# Side-chain choices in an antibody Fv against a RelE/ParE family toxin

The target, a toxin of the RelE/ParE family from a type II toxin-antitoxin system, has the sequence: MKLKVLPRAVRDLAGIHAYIGADNEAAADAVAARIKKSLVLITLRPEIGRPTPQSRIREHSVPGLPYVLPYRVRGETVEVLRVFHTSRERPSKWIG

The starting antibody Fv has the sequence: VH: QITLKESGPTLVKPTQTLTLTCTFSGFEDYSYFDYFSWIRQPPGKALEWLASIYTDDRKKYNPSLKSRLTVTKDTSKNQVVLTMTNMDPVDTATYYCARIDVIEGTYWGQGTLVTVSS VL: DIQMTQSPSSLSTSVGDRVTITCRASQDIGDSVAWYQQKPGKAPKLLIYDATRLASGVASRFSGSGSGTDFTFTISSLQPEDVATYFCQQDALGPWTFGQGTKLEIK

Predicted starting complex, target first:
């Protein structure tokens, strides 16, 4: 499987890194590394995410961090839709 | 298949600027975490990281060398370019380009020896 | 930046022996460690990534362990072709940093 981080998820990651990194760059790097590990995991084992009401979209919670990774499988590619902070109000749909 | 090849001068004089090009192929930039690195190895010595450039063009530099280094990427030409100013004989080393892909692993070019002498 | 302190700097042992090399990171890096083999005149070859995962095509006598700050690389039974220099590397999102290397020789 290939991994594709979609543009909105890229912006989410950049925002997280900048927010944390303003106070502590090492902490920002560490958070990003843990998110990366979860992205590798869902790419190797795309079935582990929880199903969602949107067909073919699954969610994976990043262990020990307040982030959720909604993703979908398209062909041989895992597409990461968002890197979403769990304290925020969830959208009704990840796509659309 | 992923390939990387370093190119540039093999001999430079002290104070000159070194420009090295890494030409790459065989991968797609689908991950925020993928990046290229430049690493050097003086003869008989340990590897030293120089600079990295990410898919989203974020750049990181070795703090001890930051004032002398510039890394850029031209995806239309499949190239990563390193510039290192004010070369000195102690900068004589084999220079490597590497690609770190979050899923596919790490790939190294063959390296190019750069000798700095009068 | 994250410093990687590797030990020993050199090691001489016999074919069939168990080899252990350690690295300490200056801060918690989870499992973001890679181990490389480098033979003279060659580019480094990736052996272990994510602290414990064997790279494709790498012999099973190579293994890695550890998390956080303390990491270990092991060759379960040294073979003649394993004579090389071995490096740890942290590969968290920050810049690459390498251990000083361990030169492995056969007695």
């Amino acid at each position: 499987m290939k991994l594709k981080v979609l543009p909105r998820a890229v912006r989410d990651l950049a925002g997280i890194h900048a927010y944390i990194g303003a106070d502590n760059e090492a902490a920002a790097d560490a958070v990003a590394a843990r998110i990366k590990k979860s992205l590798v995991l869902i790419t190797l084992r795309p079935e582990i995410g929880r199903p969602t009401p949107q067909s073919r979209i699954r969610e994976h919670s990043v262990p020990g961090l307040p982030y959720v990774l909604p993703y979908r499988v398209r062909g041989e590619t895992v597409e990461v839709l968002r890197v979403f902070h769990t304290s925020r109000e969830r959208p009704s749909k990840w796509i659309g | 298949q992923i390939t990387l090849k370093e190119s540039g001068p093999t001999l430079v004089k002290p104070t000159q600027t070194l420009t090295l090009t890494c030409t790459f192929s065989g991968f797609e930039d689908y991950s925020y975490f993928d990046y290229f690195s430049w690493i050097r190895q003086p003869p008989g010595k340990a590897l030293e990281w120089l600079a990295s450039i990410y898919t989203d063009d974020r750049k990181k530099y070795n703090p001890s060398l930051k004032s002398r280094l510039t890394v850029t990427k031209d995806t239309s030409k499949n190239q990563v370019v390193l510039t290192m100013t004010n070369m000195d004989p102690v900068d004589t080393a084999t220079y490597y380009c590497a690609r770190i892909d979050v899923i596919e692993g790490t790939y190294w070019g063959q390296g190019t020896l750069v000798t700095v002498s009068s | 930046d994250i410093q990687m302190t590797q030990s020993p700097s050199s090691l001489s042992t016999s074919v069939g022996d168990r080899v252990t090399i350690t690295c300490r990171a200056s801060q918690d890096i989870g499992d973001s460690v890679a181990w490389y083999q480098q033979k003279p005149g060659k580019a480094p070859k990736l052996l272990i990534y994510d602290a414990t995962r064997l790279a494709s095509g790498v012999a099973s006598r190579f293994s890695g362990s550890g998390s956080g700050t303390d990491f270990t690389f092991t060759i379960s039974s040294l073979q003649p072709e394993d004579v090389a220099t071995y490096f740890c590397q942290q590969d968290a999102l920050g810049p690459w940093t390498f251990g000083q290397g361990t030169k492995l020789e056969i007695k």

The site combines a target strand, Lys2 to Val5, with helical surface around Leu13 and from Asp29 to Leu44. Residues are numbered sequentially along each chain, without an antibody numbering scheme. All structures and binding changes here come from computation, and none from laboratory measurement. Each candidate is made from, and compared with, the best design so far, called the parent.

## Heavy-chain loops against the helices and strand

The model estimates that heavy-chain F33W/V102I diminishes binding. In the parent, Phe33 of CDR-H1 lies against target Leu13, Ala32, Lys36 and Leu39, while Val102 of CDR-H3 also meets Lys36. Both substitutions add bulk, so crowding is plausible, but the candidate has no reliable pose in which to check. The parent stays.

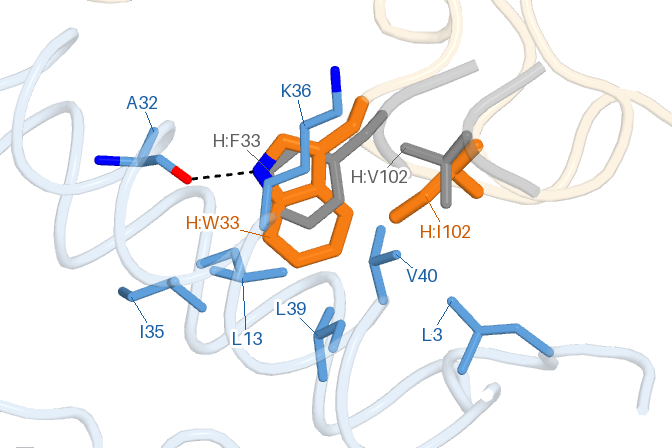
Heavy-chain F33W/V102I near target Leu13, Lys36 and Leu39, with old side chains gray, new ones orange and target residues blue. Each close-up shows one of several predicted models, with close polar atoms joined by dashes; a bond that most other predictions lack is treated as absent in the text.

For heavy-chain F33L/V102A, the short answer is likely worse binding. The same side chains now shrink, and again the complex cannot be modelled with confidence. Less hydrocarbon probably covers the target around Lys36 less well, although the effects of the two substitutions cannot be separated.

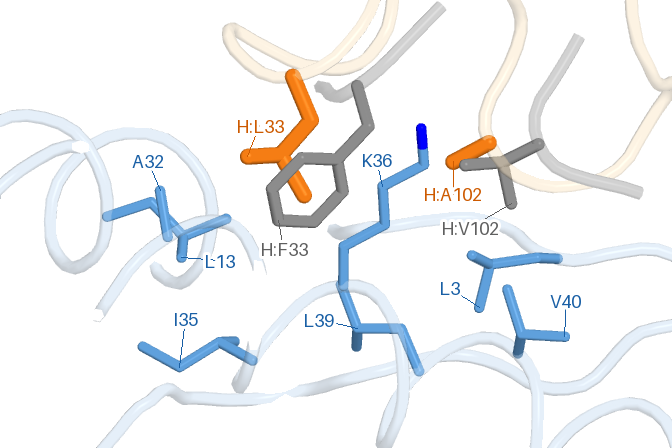
Heavy-chain F33L/V102A near target Leu13, Ala32, Lys36 and Leu39.

On heavy-chain F33V alone, the predicted verdict is strongly unfavorable. No dependable pose emerges, but this time the loss belongs to a single position. Valine is short and branches close to the backbone, so it presumably cannot span target Leu13 and Leu39 as the phenyl ring does.

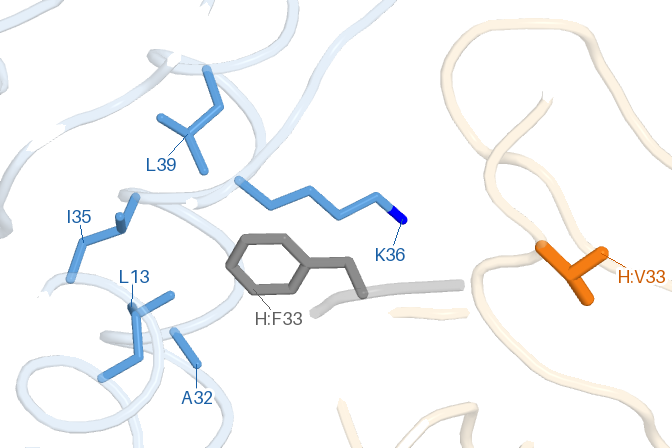
Heavy-chain F33V, laid onto the parent's pose, beside target Leu13, Lys36 and Leu39.

The model estimates that heavy-chain S31N/V102I boosts binding. Ser31 only grazes target Leu3 and Val5, whereas Asn31 hydrogen-bonds to the Leu3 backbone. Ile102, a carbon larger than valine, keeps target Lys36 and also reaches Leu3 and Val40. Either gain may outweigh the loss of a backbone hydrogen bond between heavy-chain Tyr30 and target Val5. This candidate becomes the parent, and its tolerance of Ile102 suggests that tryptophan was the difficulty in F33W/V102I.

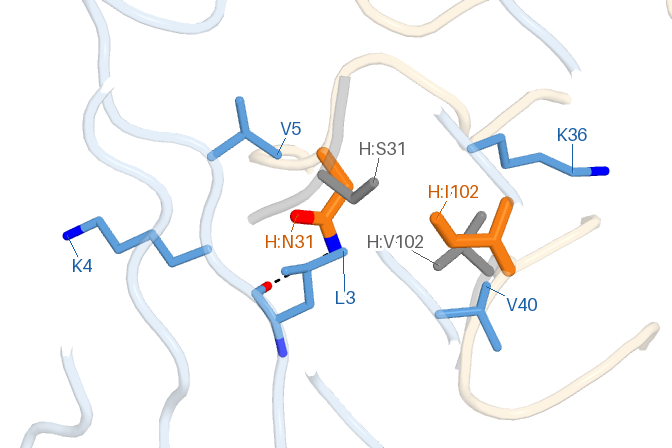
Heavy-chain S31N/V102I with target Leu3, Val5, Lys36 and Val40.

In brief, heavy-chain N31Q/F33Q is expected to bind far worse. The first substitution lengthens the amide that bonds to target Leu3, and the second puts a polar group where a ring met hydrocarbon. Burying an amide without hydrogen-bond partners is costly, but with the pose uncertain this explanation remains an inference.

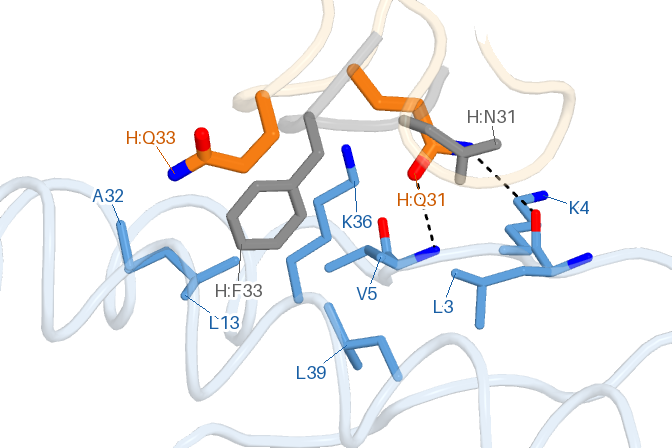
Heavy-chain N31Q/F33Q with target Leu3, Leu13, Lys36 and Leu39.

## The hydrophobic patch and its charged border

For light-chain G94A, the computed verdict is neutral. Neither glycine nor alanine at this CDR-L3 position makes a persistent contact with the target, so the added methyl group has little to offer. Heavy-chain Tyr30 loses its contact with target Lys4 at no evident cost, and the parent is retained.

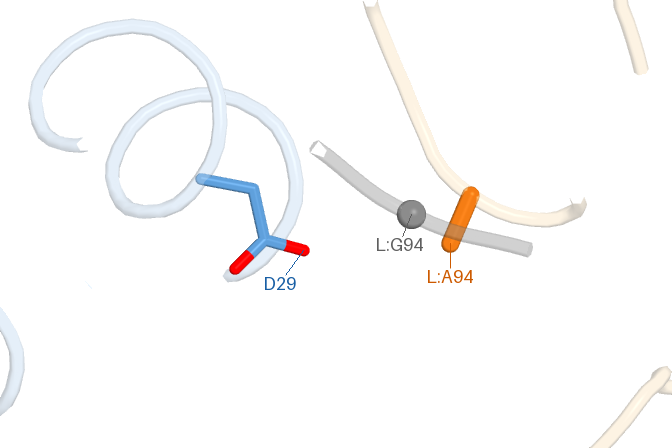
Light-chain G94A with target Asp29.

By the model's estimate, heavy-chain Y32H with light-chain D31R greatly diminishes binding. In the parent, Tyr32 rests on target Leu13 and Ala14, and Asp31 forms a salt bridge with target Lys37. Histidine is smaller and more polar, while arginine would set a positive charge beside the lysine. Either could hurt, and there is no trustworthy pose to distinguish them.

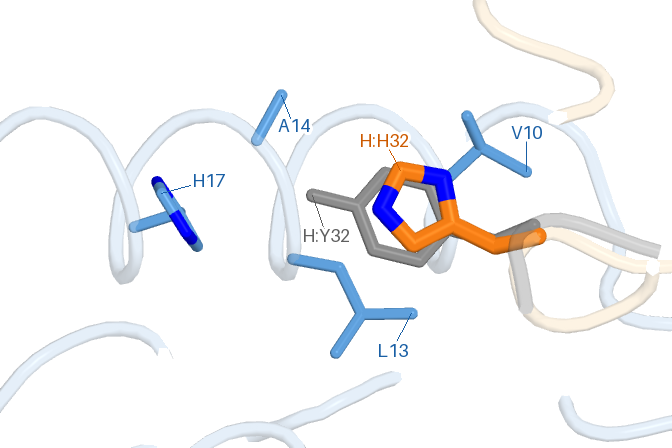
Heavy-chain Y32H with target Val10, Leu13, Ala14 and His17.

Heavy-chain F33L by itself likely means worse binding. Leu33 still touches target Ala32 and Lys36 but gives up Leu13, Ile35 and Leu39. Nearby, heavy-chain Ile102 trades target Val40 for Leu39, and heavy-chain Arg58 meets target His17, apparently without making up the difference. Hydrophobicity alone seems insufficient at position 33, where the reach and flat shape of the ring probably matter too.

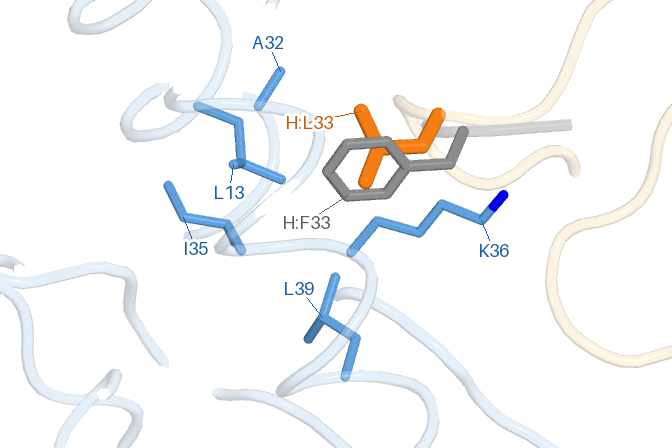
Heavy-chain F33L with target Leu13, Ala32, Ile35, Lys36 and Leu39.

The predicted verdict on light-chain L93N is neutral. Leu93 lies against target Asp29, whereas Asn93 has no lasting contact. A leucine beside a charged residue probably gains little from hydrophobic burial, which would explain why the contact is dispensable. The substitution is not carried forward.

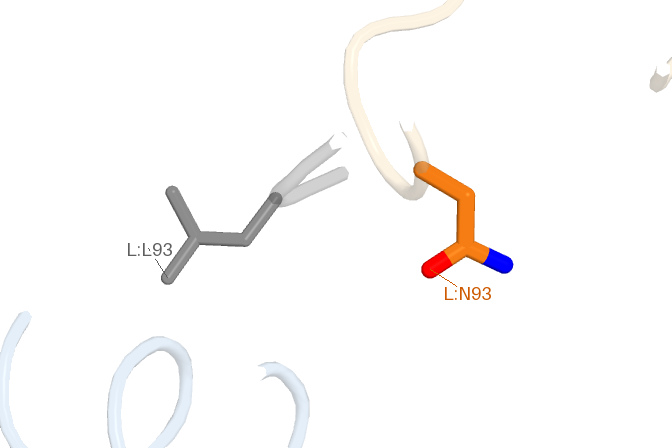
Light-chain L93N, with the parent laid onto the new pose and no target residue close enough to draw.

The model estimates that heavy-chain Y32F with light-chain D31S leaves binding about the same. Phe32 keeps target Leu13 and Ala14 and adds His17, while Ser31 replaces the salt bridge to target Lys37 with a hydrogen bond. Heavy-chain Tyr30 slips off target Lys4. Each substitution may preserve enough of the old chemistry, or small effects may cancel. The parent is unchanged.

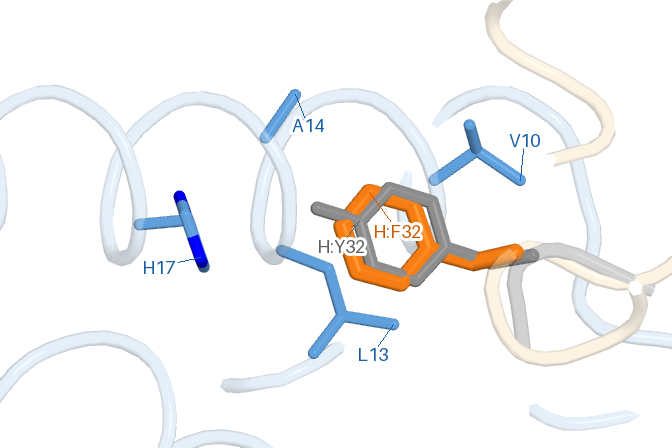
Heavy-chain Y32F with target Leu13, Ala14 and His17.

For heavy-chain K60Y with light-chain L93N, the short answer is likely much worse binding. Lys60 of CDR-H2 pairs with target Glu25 and Asp29 in the parent, and uncharged tyrosine cannot form such salt bridges. The candidate is not placed reliably on the target. Because L93N alone is neutral in this same parent, losing the lysine is the more probable cause.

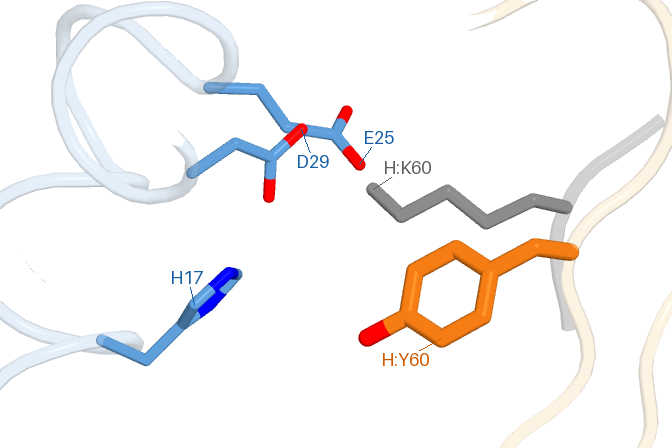
Heavy-chain K60Y, laid onto the parent's pose, with target His17, Glu25 and Asp29.

## Light-chain loops along the helical face

On light-chain G30L, the computed verdict is favorable. Gly30 of CDR-L1 has no side chain and no stable contact, whereas Leu30 settles against target Arg34 and Lys37. Both have long hydrocarbon stems beneath their charged tips, and leucine plausibly covers these. Light-chain Arg53 also gains contact with target Leu44, and the candidate becomes the parent.

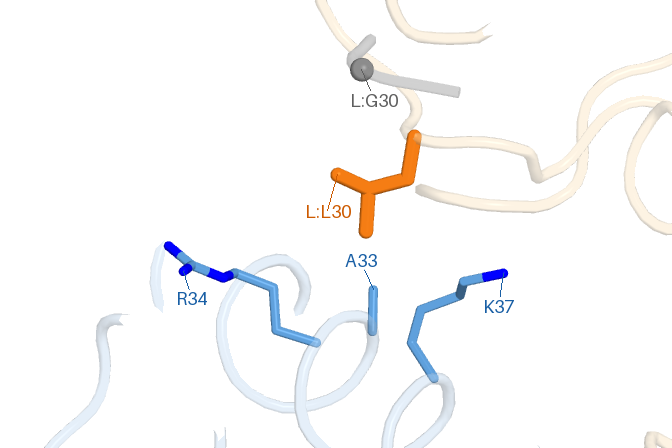
Light-chain G30L with target Ala33, Arg34 and Lys37.

The model estimates that heavy-chain Y32L with light-chain L93Y sharply diminishes binding. Leu32 keeps target Leu13 but exchanges Ala14 for Val10, and Tyr93 keeps target Asp29 but loses Ala30. Heavy-chain Asn31 also loses its hydrogen bond to the target Leu3 backbone. The loops may sit less well overall, but these modest shifts do not clearly explain so large a loss or assign it to either substitution.

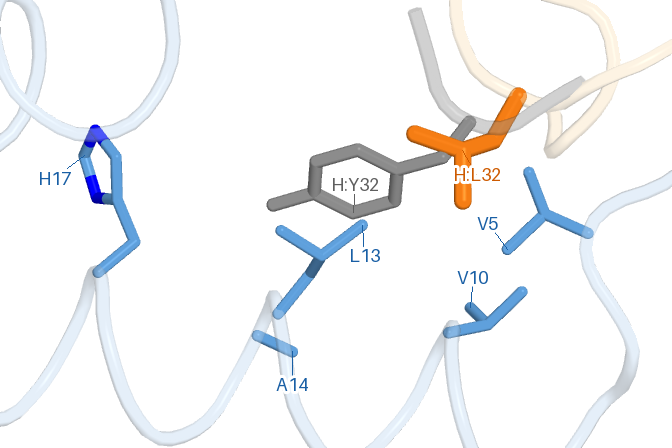
Heavy-chain Y32L with target Val10, Leu13 and Ala14.

In brief, light-chain A92Y is expected to bind better. Ala92 scarcely reaches target Ala33, whereas Tyr92 lies against it, the small target side chain presumably leaving room for a ring on the helix surface. Target Lys37 also gains a hydrogen bond from light-chain Ser32 and a salt bridge from light-chain Asp50, so part of the benefit may be indirect. Light-chain Leu93 loses target Ala30. This candidate is the new parent.

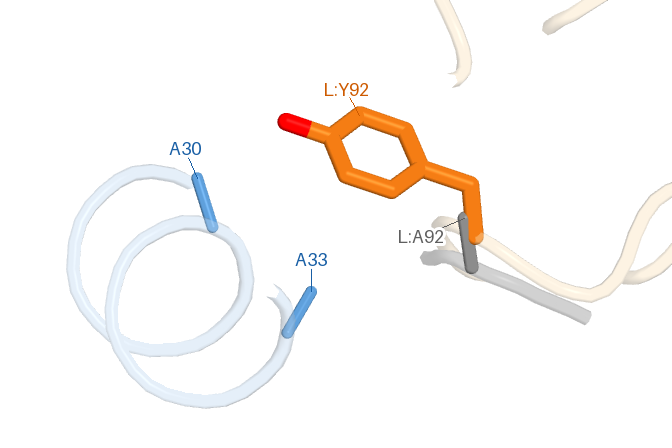
Light-chain A92Y with target Ala30 and Ala33.

For light-chain R53L, the predicted verdict is strongly unfavorable. Arg53 of CDR-L2 rests on target Leu44, which Leu53 only brushes. Leucine looks a natural partner for another leucine, but it may lack the reach of arginine. The removed charge could matter too, since the weakened contact hardly accounts for the size of the effect.

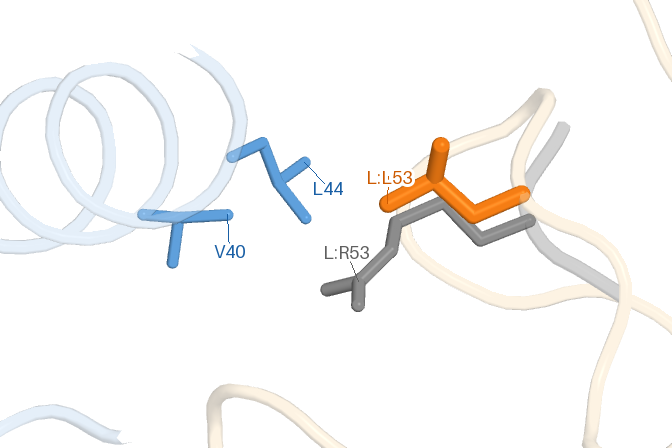
Light-chain R53L with target Val40 and Leu44.

By the model's estimate, light-chain L30E greatly diminishes binding. Glu30 replaces leucine's packing against target Arg34 with salt bridges to Arg34 and Lys37, while light-chain Asp31 loses its packing against that lysine. Exposed ion pairs often fail to repay the cost of shedding water, and another carboxylate beside Asp31 may add repulsion. Complementary charge is therefore no guarantee of a better prediction.

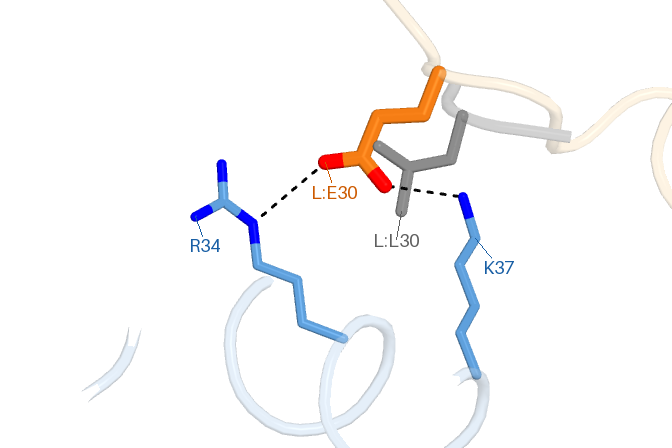
Light-chain L30E with target Arg34 and Lys37.

Light-chain S32F likely means worse binding. Phe32 gives up serine's hydrogen bond to target Lys37 and instead presses against Ala33, Arg34 and Lys37, while light-chain Tyr92 and Leu93 both gain target Ala30. Despite the broader contact, covering a lysine while removing a polar partner is probably a poor exchange. The parent keeps Ser32.

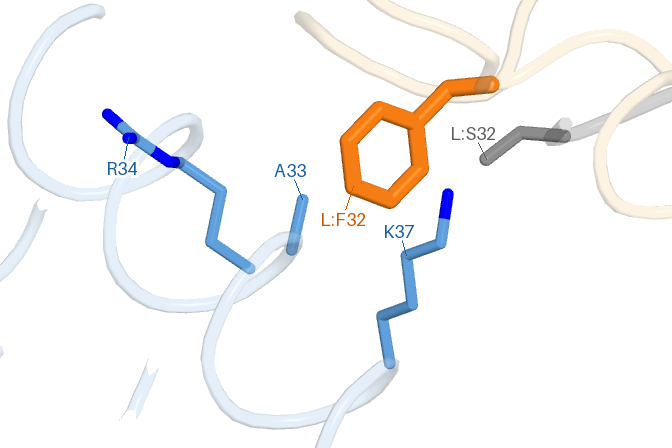
Light-chain S32F with target Ala33, Arg34 and Lys37.

## CDR-H1 beside the target strand

On heavy-chain Y30R/Y32P, the computed verdict is favorable. Tyr30 has no consistent contact in this parent, whereas Arg30 lies along target Lys2 and Lys4, despite the like charge of nearby Lys2, and restores the backbone-to-backbone hydrogen bond with Val5. Pro32 contacts target Val5 in place of Leu13 and Ala14. Heavy-chain Asn31 also packs against Val5 and loses its hydrogen bond to target Leu3.

Proline restricts the backbone and may hold the loop in a shape suited to the strand, although neither substitution is tested alone. Both are carried forward.

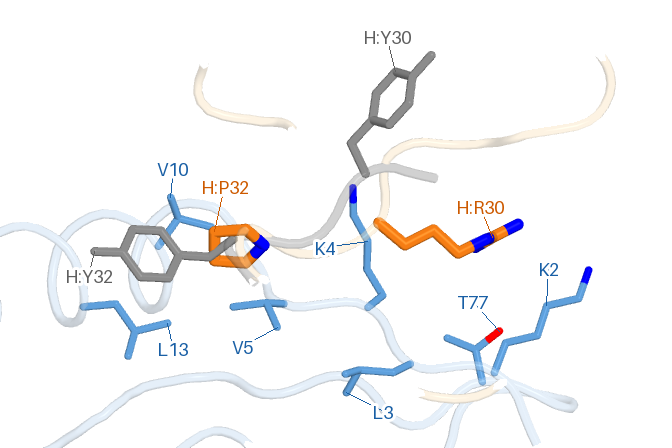
Heavy-chain Y30R/Y32P with target Lys2, Lys4, Val5 and Leu13.

## The interface as a whole

The best design combines heavy-chain Y30R/S31N/Y32P/V102I with light-chain G30L/A92Y. Its interface is modelled with confidence, and it is predicted to bind far better than the starting Fv.

Its sequence is: VH: QITLKESGPTLVKPTQTLTLTCTFSGFEDRNPFDYFSWIRQPPGKALEWLASIYTDDRKKYNPSLKSRLTVTKDTSKNQVVLTMTNMDPVDTATYYCARIDIIEGTYWGQGTLVTVSS VL: DIQMTQSPSSLSTSVGDRVTITCRASQDILDSVAWYQQKPGKAPKLLIYDATRLASGVASRFSGSGSGTDFTFTISSLQPEDVATYFCQQDYLGPWTFGQGTKLEIK

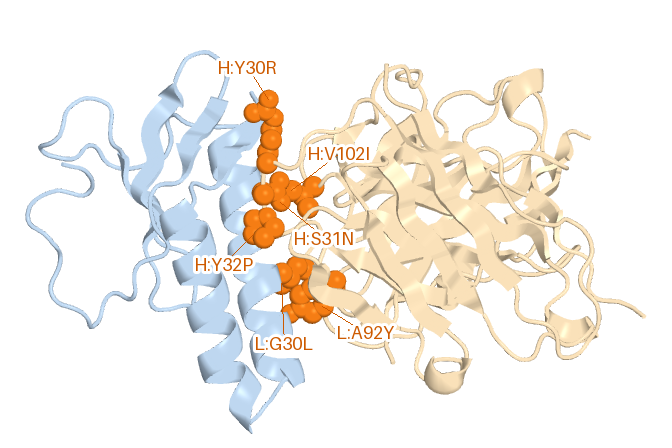
The whole complex, with the target pale blue, the binder pale orange and side chains that differ from the start as orange spheres.

The predictions favor phenylalanine at heavy-chain position 33, against target Leu13, Ala32, Lys36 and Leu39. Heavy-chain Ile102 and Ile103 extend the hydrophobic contact over target Val40, and heavy-chain Lys60 supplies a positive charge for target Asp29. Along the target strand, the favored heavy-chain sequence is Arg30, Asn31 and Pro32, which is best treated as a unit because its members arrive in paired substitutions.

On the light chain, the predictions favor nonpolar Leu30 against target Arg34, aromatic Tyr92 over target Ala33, and the long Arg53 reaching target Leu44. Target Lys37 is best served by small polar or acidic partners, here light-chain Asp31, Ser32 and Asp50. Light-chain positions 93 and 94 appear less demanding, accepting asparagine and alanine respectively.

The predictions argue against smaller aliphatic residues at heavy-chain position 33 and, on the light chain, against glutamate at 30, a bulky ring at 32 and leucine at 53. Removing the charge of heavy-chain Lys60 or reversing that of light-chain Asp31 also looks risky, though each is seen only alongside another substitution. Along the helical face, added bulk is favored where a small residue does little, and disfavored where it displaces a hydrogen bond to target Lys37.